The surface that the binder covered on virginiamycin A acetyltransferase was a run of strands and loops near the amino terminus, together with a patch of helix from farther along the chain. The binder, an 89-residue miniprotein, met it chiefly with two strands and a helix. Every structure and every effect on binding described here was computed, not measured.

Target sequence: MLYHYGPEKLVIGRFCALGEGVRFIMNGADHRMDGPSTFPFPIMGGSWAEHFDLITGLPGRGDTVVGSDVWFGYRSTVMPGVRIGHGAIIASGSVVVDDVPDYGVVGGNPARLIRRRHSDADIDRLLALAWWDWPLEHITRHIRTIMSGTIDDLENAAPA

Starting binder sequence: SEELEEEIEEIIEEIRELIEENSPVVDIEYETELELDEDGGVPLSERFIFTPDDDDDDDDDDDAQEIIQEVLDLHQEIMQVLWDHYASS

Modelled complex:
């Protein structure tokens, strides 16, 4: 029996800033990890290919989805199948192996949550505003508020 | 400025050319919005969706990875051009 793995998607939202050398790893190696060896003998072909049933059906890693307004620091790496929430900050040199919550600041290898940029209530308000989806002309008129205003100010600036 | 806008438009065109040239290997949905700024800026919004071809050919997977990184490098180049213009003035 042969199984086929489709490629995962990479989605990157609006207003993301990517530092130099940021990489998104799209290929997941299909390595069995629950036995004595992780070597993918069947993929090497020849008589070893008869053992493809040992690596087929392993779960896929899923799409990599980056929200909007995410800042990736210099030379950070994103492993396949993670979701990085809106407004997140990925510290320089980090290796992101797990999901990052909205407005989360992560760092390290493996990356760990350091803090969230705002309270849970304020994050909910920012997500509802979704200023990154506003018409570009409206964003342009309200850049000072988007960069340095209060969330109350931003709510008052939202398009009708 | 007209010169800044032309420079950004050239890079956007490079992105669009990569999308066309590599459509069999990776499908790239590229949403961009650009408007003139009367004060000489170039407001720009970009969104990407990369869908590598699900063909099991190993060469296709390697090519898709390289194409994605090339597009993202051009995205970074746009940000660098904007930074050089505004931060140095």
């Amino acid at each position: 029996m042969l199984y086929h793995y489709g490629p995962e998607k990479l989605v990157i939202g609006r207003f993301c800033a990517l530092g130099e050398g940021v990489r998104f790893i799209m290929n997941g190696a299909d390595h069995r990890m629950d036995g004595p060896s992780t070597f993918p003998f069947p993929i090497m072909g020849g008589s070893w290919a008869e053992h493809f049933d040992l690596i087929t059906g392993l779960p896929g890693r899923g799409d990599t989805v980056v929200g909007s307004d995410v800042w990736f620091g210099y030379r950070s790496t994103v492993m396949p199948g993670v979701r990085i929430g809106h407004g997140a900050i990925i510290a320089s040199g980090s290796v992101v192996v797990d999901d990052v919550p909205d407005y989360g600041v992560v760092g390290g290898n493996p990356a760990r949550l350091i803090r969230r940029r705002h309270s849970d209530a304020d994050i909910d308000r920012l997500l509802a505003l979704a200023w990154w989806d506003w018409p570009l002309e409206h964003i342009t008129r309200h850049i000072r508020t988007i960069m340095s205003g209060t969330i109350d100010d931003l709510e008052n600036a939202a398009p009708a | 400025s007209e010169e800044l806008e032309e420079e950004i438009e050239e890079i956007i065109e490079e992105i669009r050319e990569l999308i066309e040239e590599n459509s069999p290997v990776v499908d790239i949905e590229y949403e961009t919005e650009l408007e003139l700024d009367e004060d000489g800026g170039v407001p720009l919004s970009e969104r990407f969706i990369f869908t590598p071809d699900d063909d099991d050919d190993d060469d296709d997977d390697d090519d898709a990875q390289e194409i994605i990184q090339e597009v993202l490098d051009l995205h970074q180049e746009i940000m660098q051009v904007l930074w050089d213009h505004y931060a140095s003035s």

Each step made several replacements in the parent, the best design so far, and was compared with it. Replaced residues always belong to the binder.

The first step put phenylalanine in place of Leu34, valine in place of Phe48, tryptophan in place of Pro52 and tyrosine in place of Asp56. Phe48 had formed a backbone hydrogen bond with target Ile12, and Asp56 a hydrogen bond with target His4; the others barely reached the target. As modelled, the changes appeared to impair binding. No reliable placement of the binder emerged, so the cause was unclear.

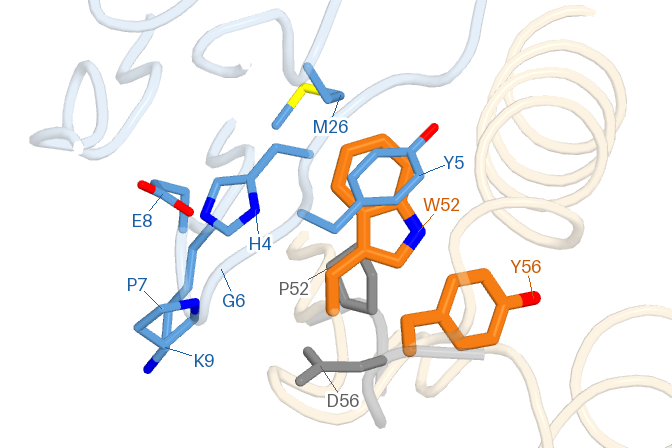
Tryptophan in place of Pro52 and tyrosine in place of Asp56 near target His4, Pro7 and Glu8, with old side chains gray, new ones orange and target residues blue. Throughout, dashed lines are the polar contacts of just the one model drawn; the discussion ignores those that don't recur across predictions.

Next came arginine in place of Glu31, serine in place of Asp56, glutamate in place of Asp61 and histidine in place of Gln69. Glu31 had made a salt bridge with target Arg14, while Gln69 hydrogen-bonded to the backbone of target Val22 and Phe24. Predicted binding went down. The pose was uncertain, but an arginine facing Arg14 would turn attraction into repulsion.

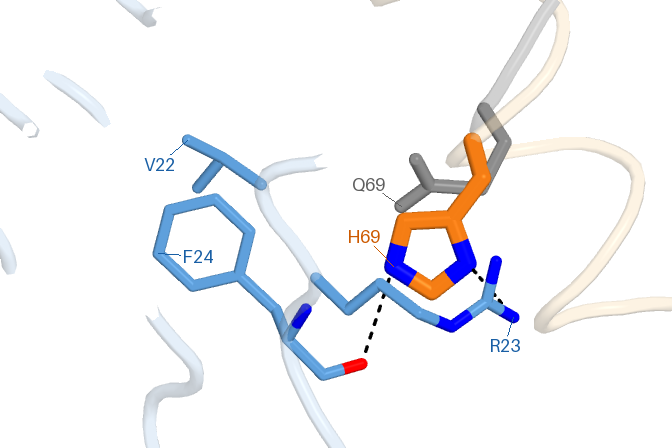
Histidine in place of Gln69 beside target Val22, Arg23 and Phe24.

The third step put isoleucine in place of both Pro43 and Leu72, histidine in place of Glu46 and leucine in place of Phe50. On the target, Pro43 had touched Leu136, Phe50 had paired with Leu10, and Leu72 had rested on Ile12, Leu18 and Phe24. The binder probably held less tightly. Several hydrophobic contacts had been altered at once, and no dependable pose told them apart.

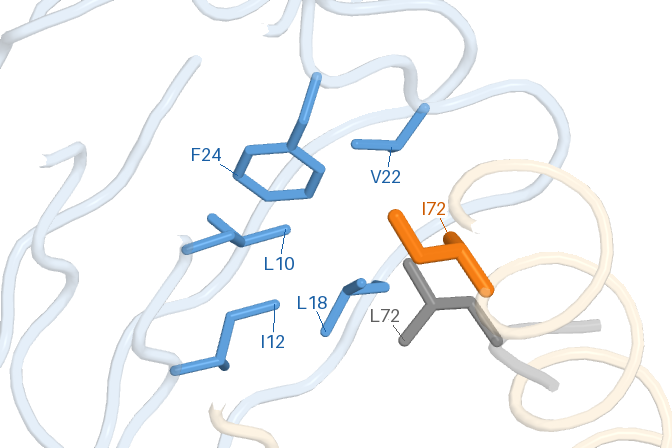
Isoleucine in place of Leu72 among target Ile12, Leu18 and Phe24.

Tyrosine in place of Leu44, histidine in place of Phe48, valine in place of Ile49 and alanine in place of Asp54 followed. Ile49 had lain against target Val11, and Asp54 against target Gly6 and Pro7. The modelled variant was seemingly a weaker binder. Its position was unresolved, although smaller or more polar side chains on the pairing strand may have covered the target less well.

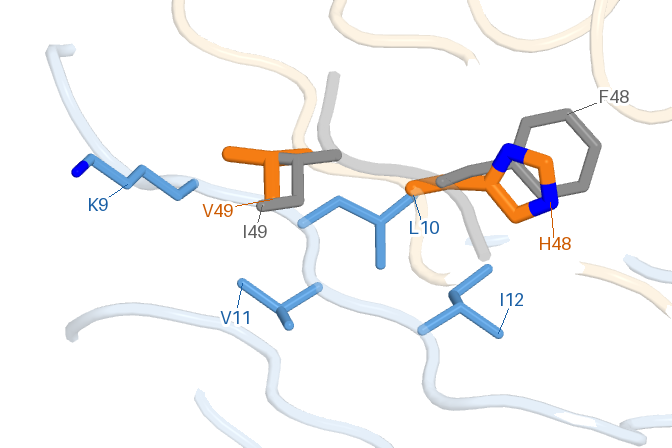
Histidine in place of Phe48 and valine in place of Ile49 along target Lys9 to Ile12.

The fifth step used aspartate in place of Glu31, isoleucine in place of Glu35 and glutamate in place of Arg47. Glu35 had touched target Leu136, and Arg47 target Gly13 and Arg14. The computed verdict was an impaired binder, with no settled pose. Aspartate kept the charge at position 31 but may have been too short for the salt bridge.

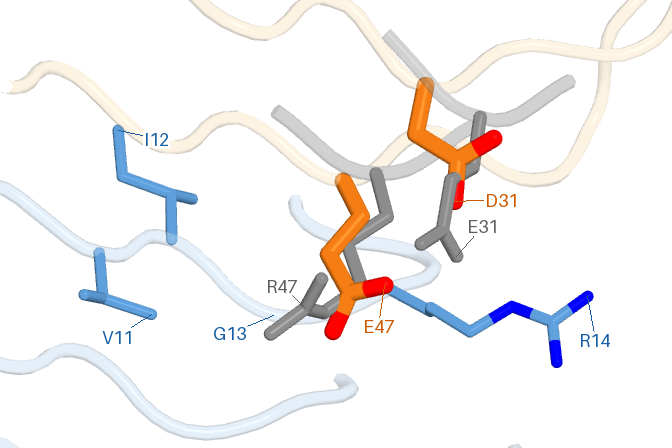
Glutamate in place of Arg47 and aspartate in place of Glu31 near target Val11 to Arg14.

Aspartate in place of Glu31 was then combined with serine in place of Asp57, which had no steady contact, and valine in place of Leu72, from the hydrophobic patch. This appeared to impair modelled binding severely. The binder could not be placed with confidence; either shortened interface residue, 31 or 72, could have contributed.

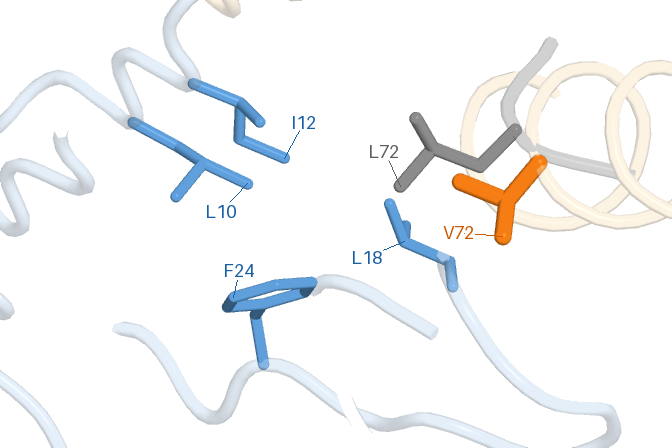
Valine in place of Leu72 facing target Ile12, Leu18 and Phe24.

The seventh step put tryptophan in place of Glu33, leucine in place of Pro43, histidine in place of Arg47 and asparagine in place of Asp56. The first two had both leaned on target Leu136. Predicted binding fell, and without a trustworthy pose the loss went unexplained.

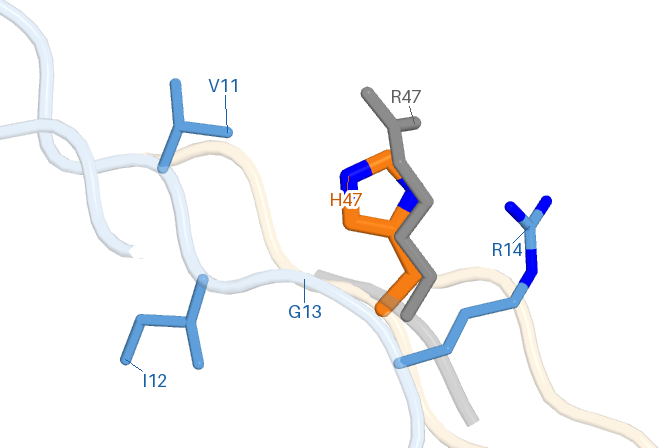
Histidine in place of Arg47 beside target Val11 to Arg14.

Then came asparagine in place of Glu35, aspartate in place of Phe50 and tyrosine in place of Gln76. Phe50 had met target Leu10 through both a backbone bond and packing, whereas Gln76 only grazed target Leu18 and Gly19. Binding was probably much weaker. No firm pose resulted, but burying a carboxylate against leucine would be costly. The starting design remained the parent.

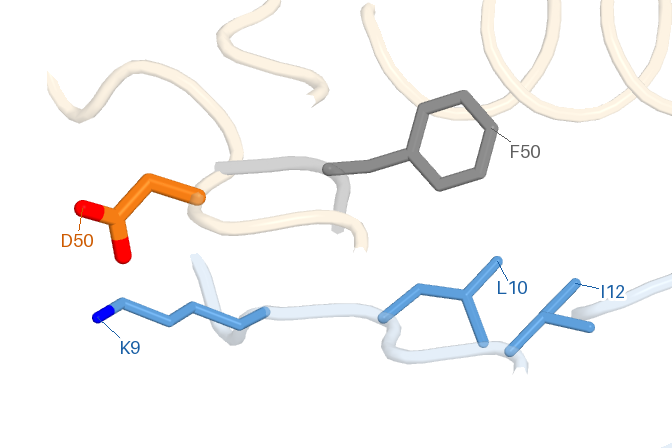
Aspartate in place of Phe50 near target Lys9, Leu10 and Ile12, with the variant laid onto the parent's pose.

The ninth step put isoleucine in place of Glu35 and leucine in place of Pro43, both neighbours of target Leu136, and glutamate in place of Asp54, by target Gly6 and Pro7. The modelled variant was seemingly a far stronger binder and became the parent. Ile35 packed against target Leu136 and Glu137, Leu43 against Leu136, and Glu54 against Pro7. Hydrophobic side chains plausibly covered Leu136 better, and removing proline may have steadied the strand. Ile35 and Leu43 had each appeared in a losing variant, so their value seemed to depend on the accompanying changes.

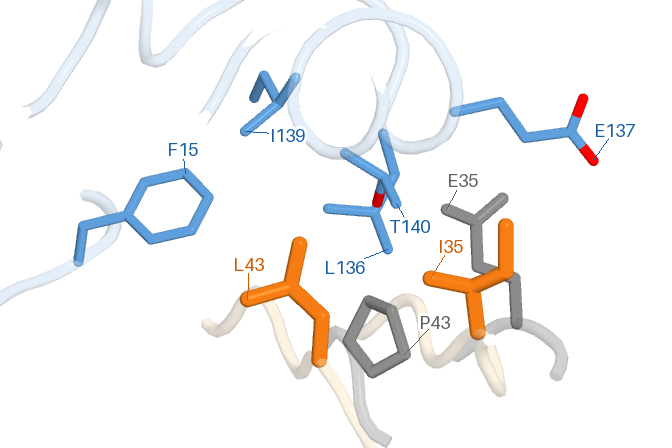
Isoleucine in place of Glu35 and leucine in place of Pro43 against target Leu136, Glu137 and Thr140.

This parent received alanine in place of Glu31, aspartate in place of both Pro52 and Glu54, and glutamate in place of Asp56. Glu31 still paired with target Arg14, and Pro52 now lay on target Tyr5 and Met26. The computed verdict was a badly impaired binder. The pose was unreliable, but alanine could form no salt bridge, and aspartate would poorly suit Pro52's largely nonpolar neighbours.

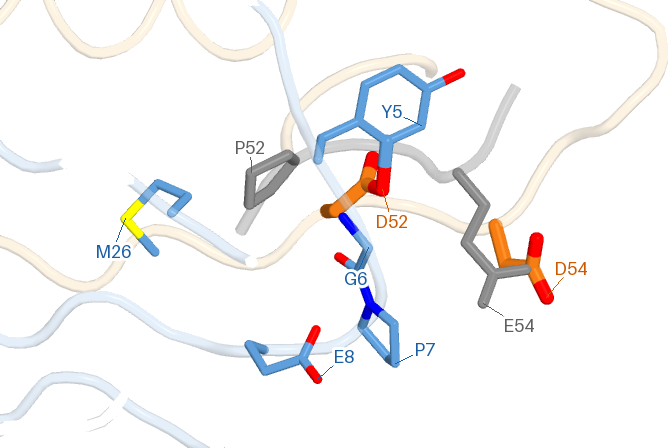
Aspartate in place of Pro52 and of Glu54 near target Tyr5, Pro7 and Met26.

The eleventh step put valine in place of Ile8, isoleucine in place of Val26, tyrosine in place of Arg47 and leucine in place of Asp56. Arg47 had rested on target Arg14, Asp56 had skimmed target Tyr5, and the others made no steady contact. The changes appeared to enhance modelled binding, and all were carried forward. Tyr47 spread across target Val11, Ile12, Gly13 and Arg14, while Leu56 only brushed target Leu2 and Tyr3. Leu43 also gained packing on target Thr140, and Phe48 on target Ile12. The tyrosine was a likely contributor, though not tested alone: a flat ring can lie over glycine, and it removed a positive charge beside Arg14.

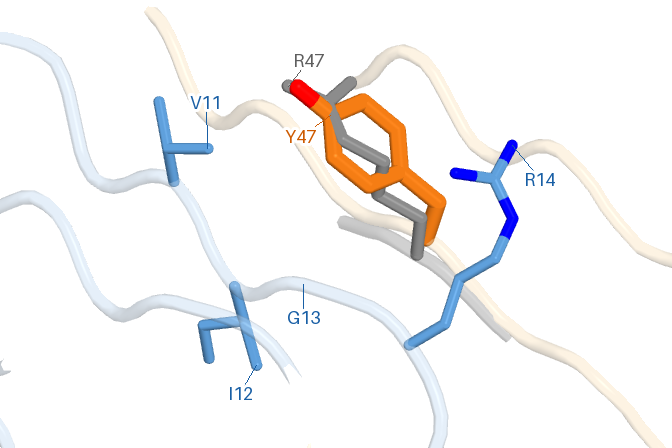
Tyrosine in place of Arg47 over target Val11 to Arg14.

Next were glycine in place of both Ser1 and Asp55, which had little or no target contact, and glutamate in place of Tyr47, which had spanned target Val11 to Arg14. Predicted binding dropped sharply. Glu47 scarcely reached that stretch. Target Arg14 switched its salt bridge from binder Glu31 to Glu33, and packing was lost from binder Phe48 and Gln65. Opposite charge near Arg14 was apparently no substitute for the ring's coverage.

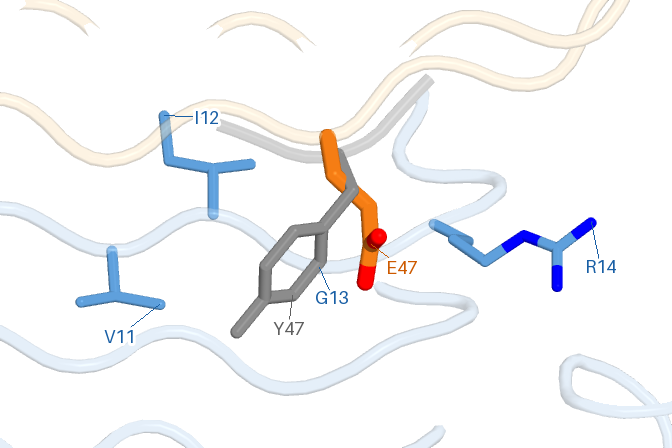
Glutamate in place of Tyr47 beside target Val11 to Arg14.

The thirteenth step put glycine in place of Asp55, serine in place of Asp57, tyrosine in place of Asp58 and valine in place of Leu72. The aspartates had only brushed target Met1 or Leu2, while Leu72 sat on its hydrophobic patch. The binder probably held about as tightly, and the parent was kept. Contacts at 55, 57 and 58 stayed faint, Val72 retained only target Phe24, and binder Gln69 lost its bond to that residue. Since Ser57 and Val72 were tolerated here, suspicion for the sixth step shifted toward Asp31, although the parents differed.

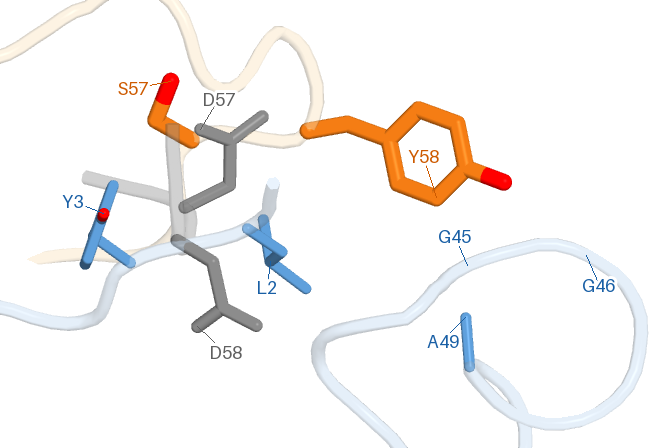
Tyrosine in place of Asp58 and serine in place of Asp57 near target Leu2 and Tyr3, with the parent laid onto the new pose.

Glycine in place of both Phe48 and Asp55, isoleucine in place of Pro52 and asparagine in place of Gln76 came next. Phe48 had bonded to and packed against target Ile12, and Pro52 had touched target Met26. The modelled variant was seemingly a far weaker binder, with no convincing pose. Glycine at 48 would both remove the packing and loosen the pairing strand.

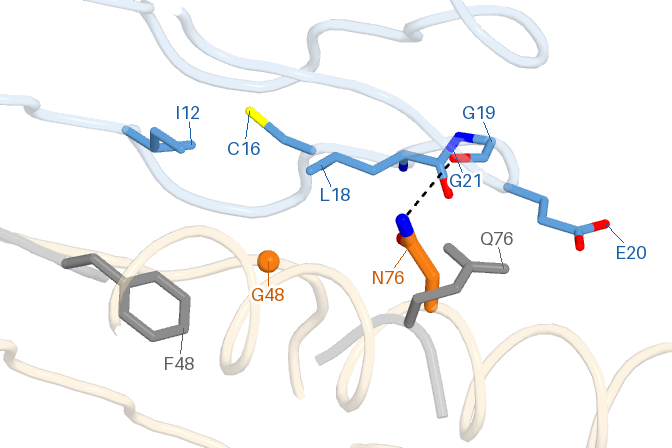
Asparagine in place of Gln76 and glycine in place of Phe48 near target Ile12, Leu18 and Gly19.

The fifteenth step put glutamate in place of Ile35, proline in place of Leu43, arginine in place of Tyr47 and serine in place of Glu54. The first two had covered the target's helix around Leu136, Tyr47 the stretch around Gly13, and Glu54 target Pro7. The computed verdict was a greatly impaired binder. Glu35 and Pro43 reached only target Leu136, Arg47 only target Gly13 and Arg14, and binder Phe48 and His75 lost packing. Ser54 still met Pro7, which suggested that the three restored starting residues jointly mattered more.

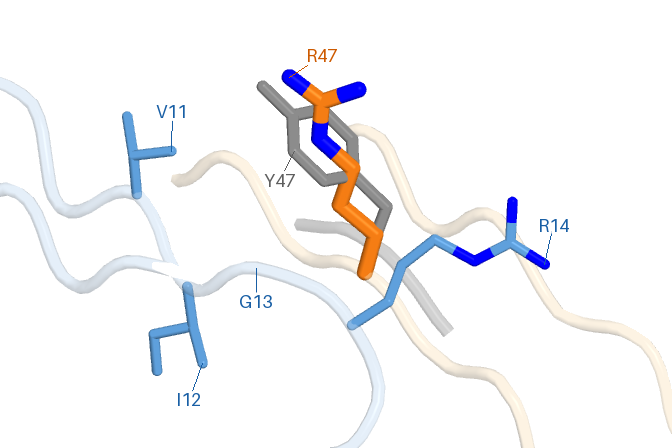
Arginine in place of Tyr47 beside target Val11 to Arg14.

The sixteenth step put lysine in place of Tyr47, valine in place of both Glu54 and Gln65, and tryptophan in place of His75. Gln65 had hydrogen-bonded to the backbone of target Phe24 and Met26, and His75 to that of target Cys16. Modelled binding appeared to suffer greatly, and the pose was undetermined. Valine could not supply glutamine's side-chain bonds, and lysine returned positive charge beside target Arg14.

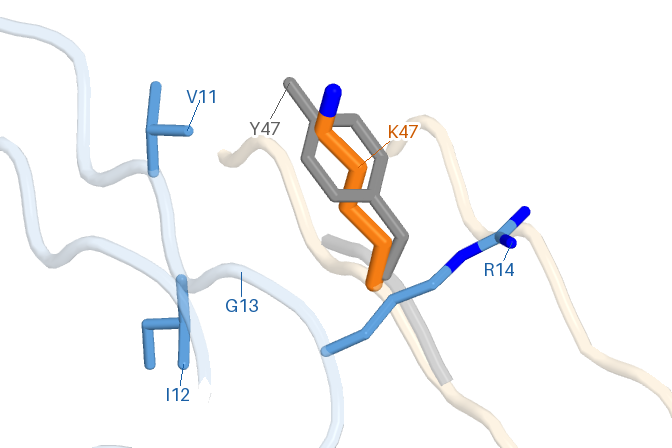
Lysine in place of Tyr47 beside target Val11 to Arg14.

The best design was therefore that of the eleventh step, carrying Val8, Ile26, Ile35, Leu43, Tyr47, Glu54 and Leu56. It had a confidently modelled interface and was predicted to bind far better than the start.

Final binder sequence: SEELEEEVEEIIEEIRELIEENSPVIDIEYETELILDEDGGVLLSEYFIFTPDEDLDDDDDDDAQEIIQEVLDLHQEIMQVLWDHYASS

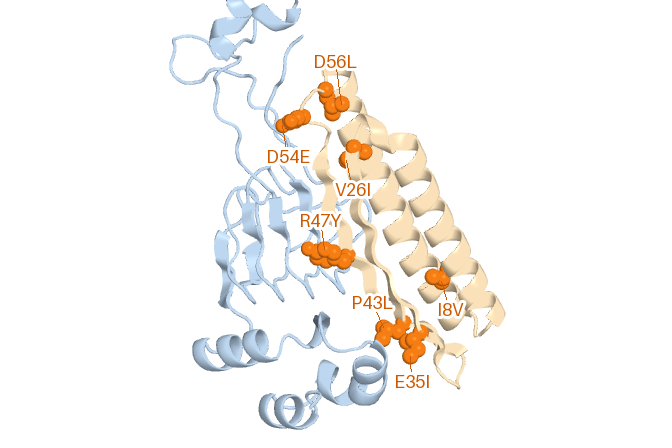
The whole final complex, with the target pale blue, the binder pale orange and side chains that differ from the start as orange spheres.

For this target, the predictions favored a binder strand paired with the backbone of target Leu10 and Ile12, bearing large hydrophobic side chains at 48 to 50 and an aromatic ring at 47 over target Gly13. They favored aliphatic residues at 35 and 43 against target Leu136, and glutamate at 31 for target Arg14. On the binder's helix, the best design kept Gln65, Gln69 and His75 to hydrogen-bond with the target's backbone, and leucine at 72, where a smaller residue was once tolerated. Positions 55, 57 and 58 seemed permissive. With the caution that no replacement was tested alone, the predictions argued against charge at 47 or 50, glycine at 48, and shortening, removing or reversing the acid at 31.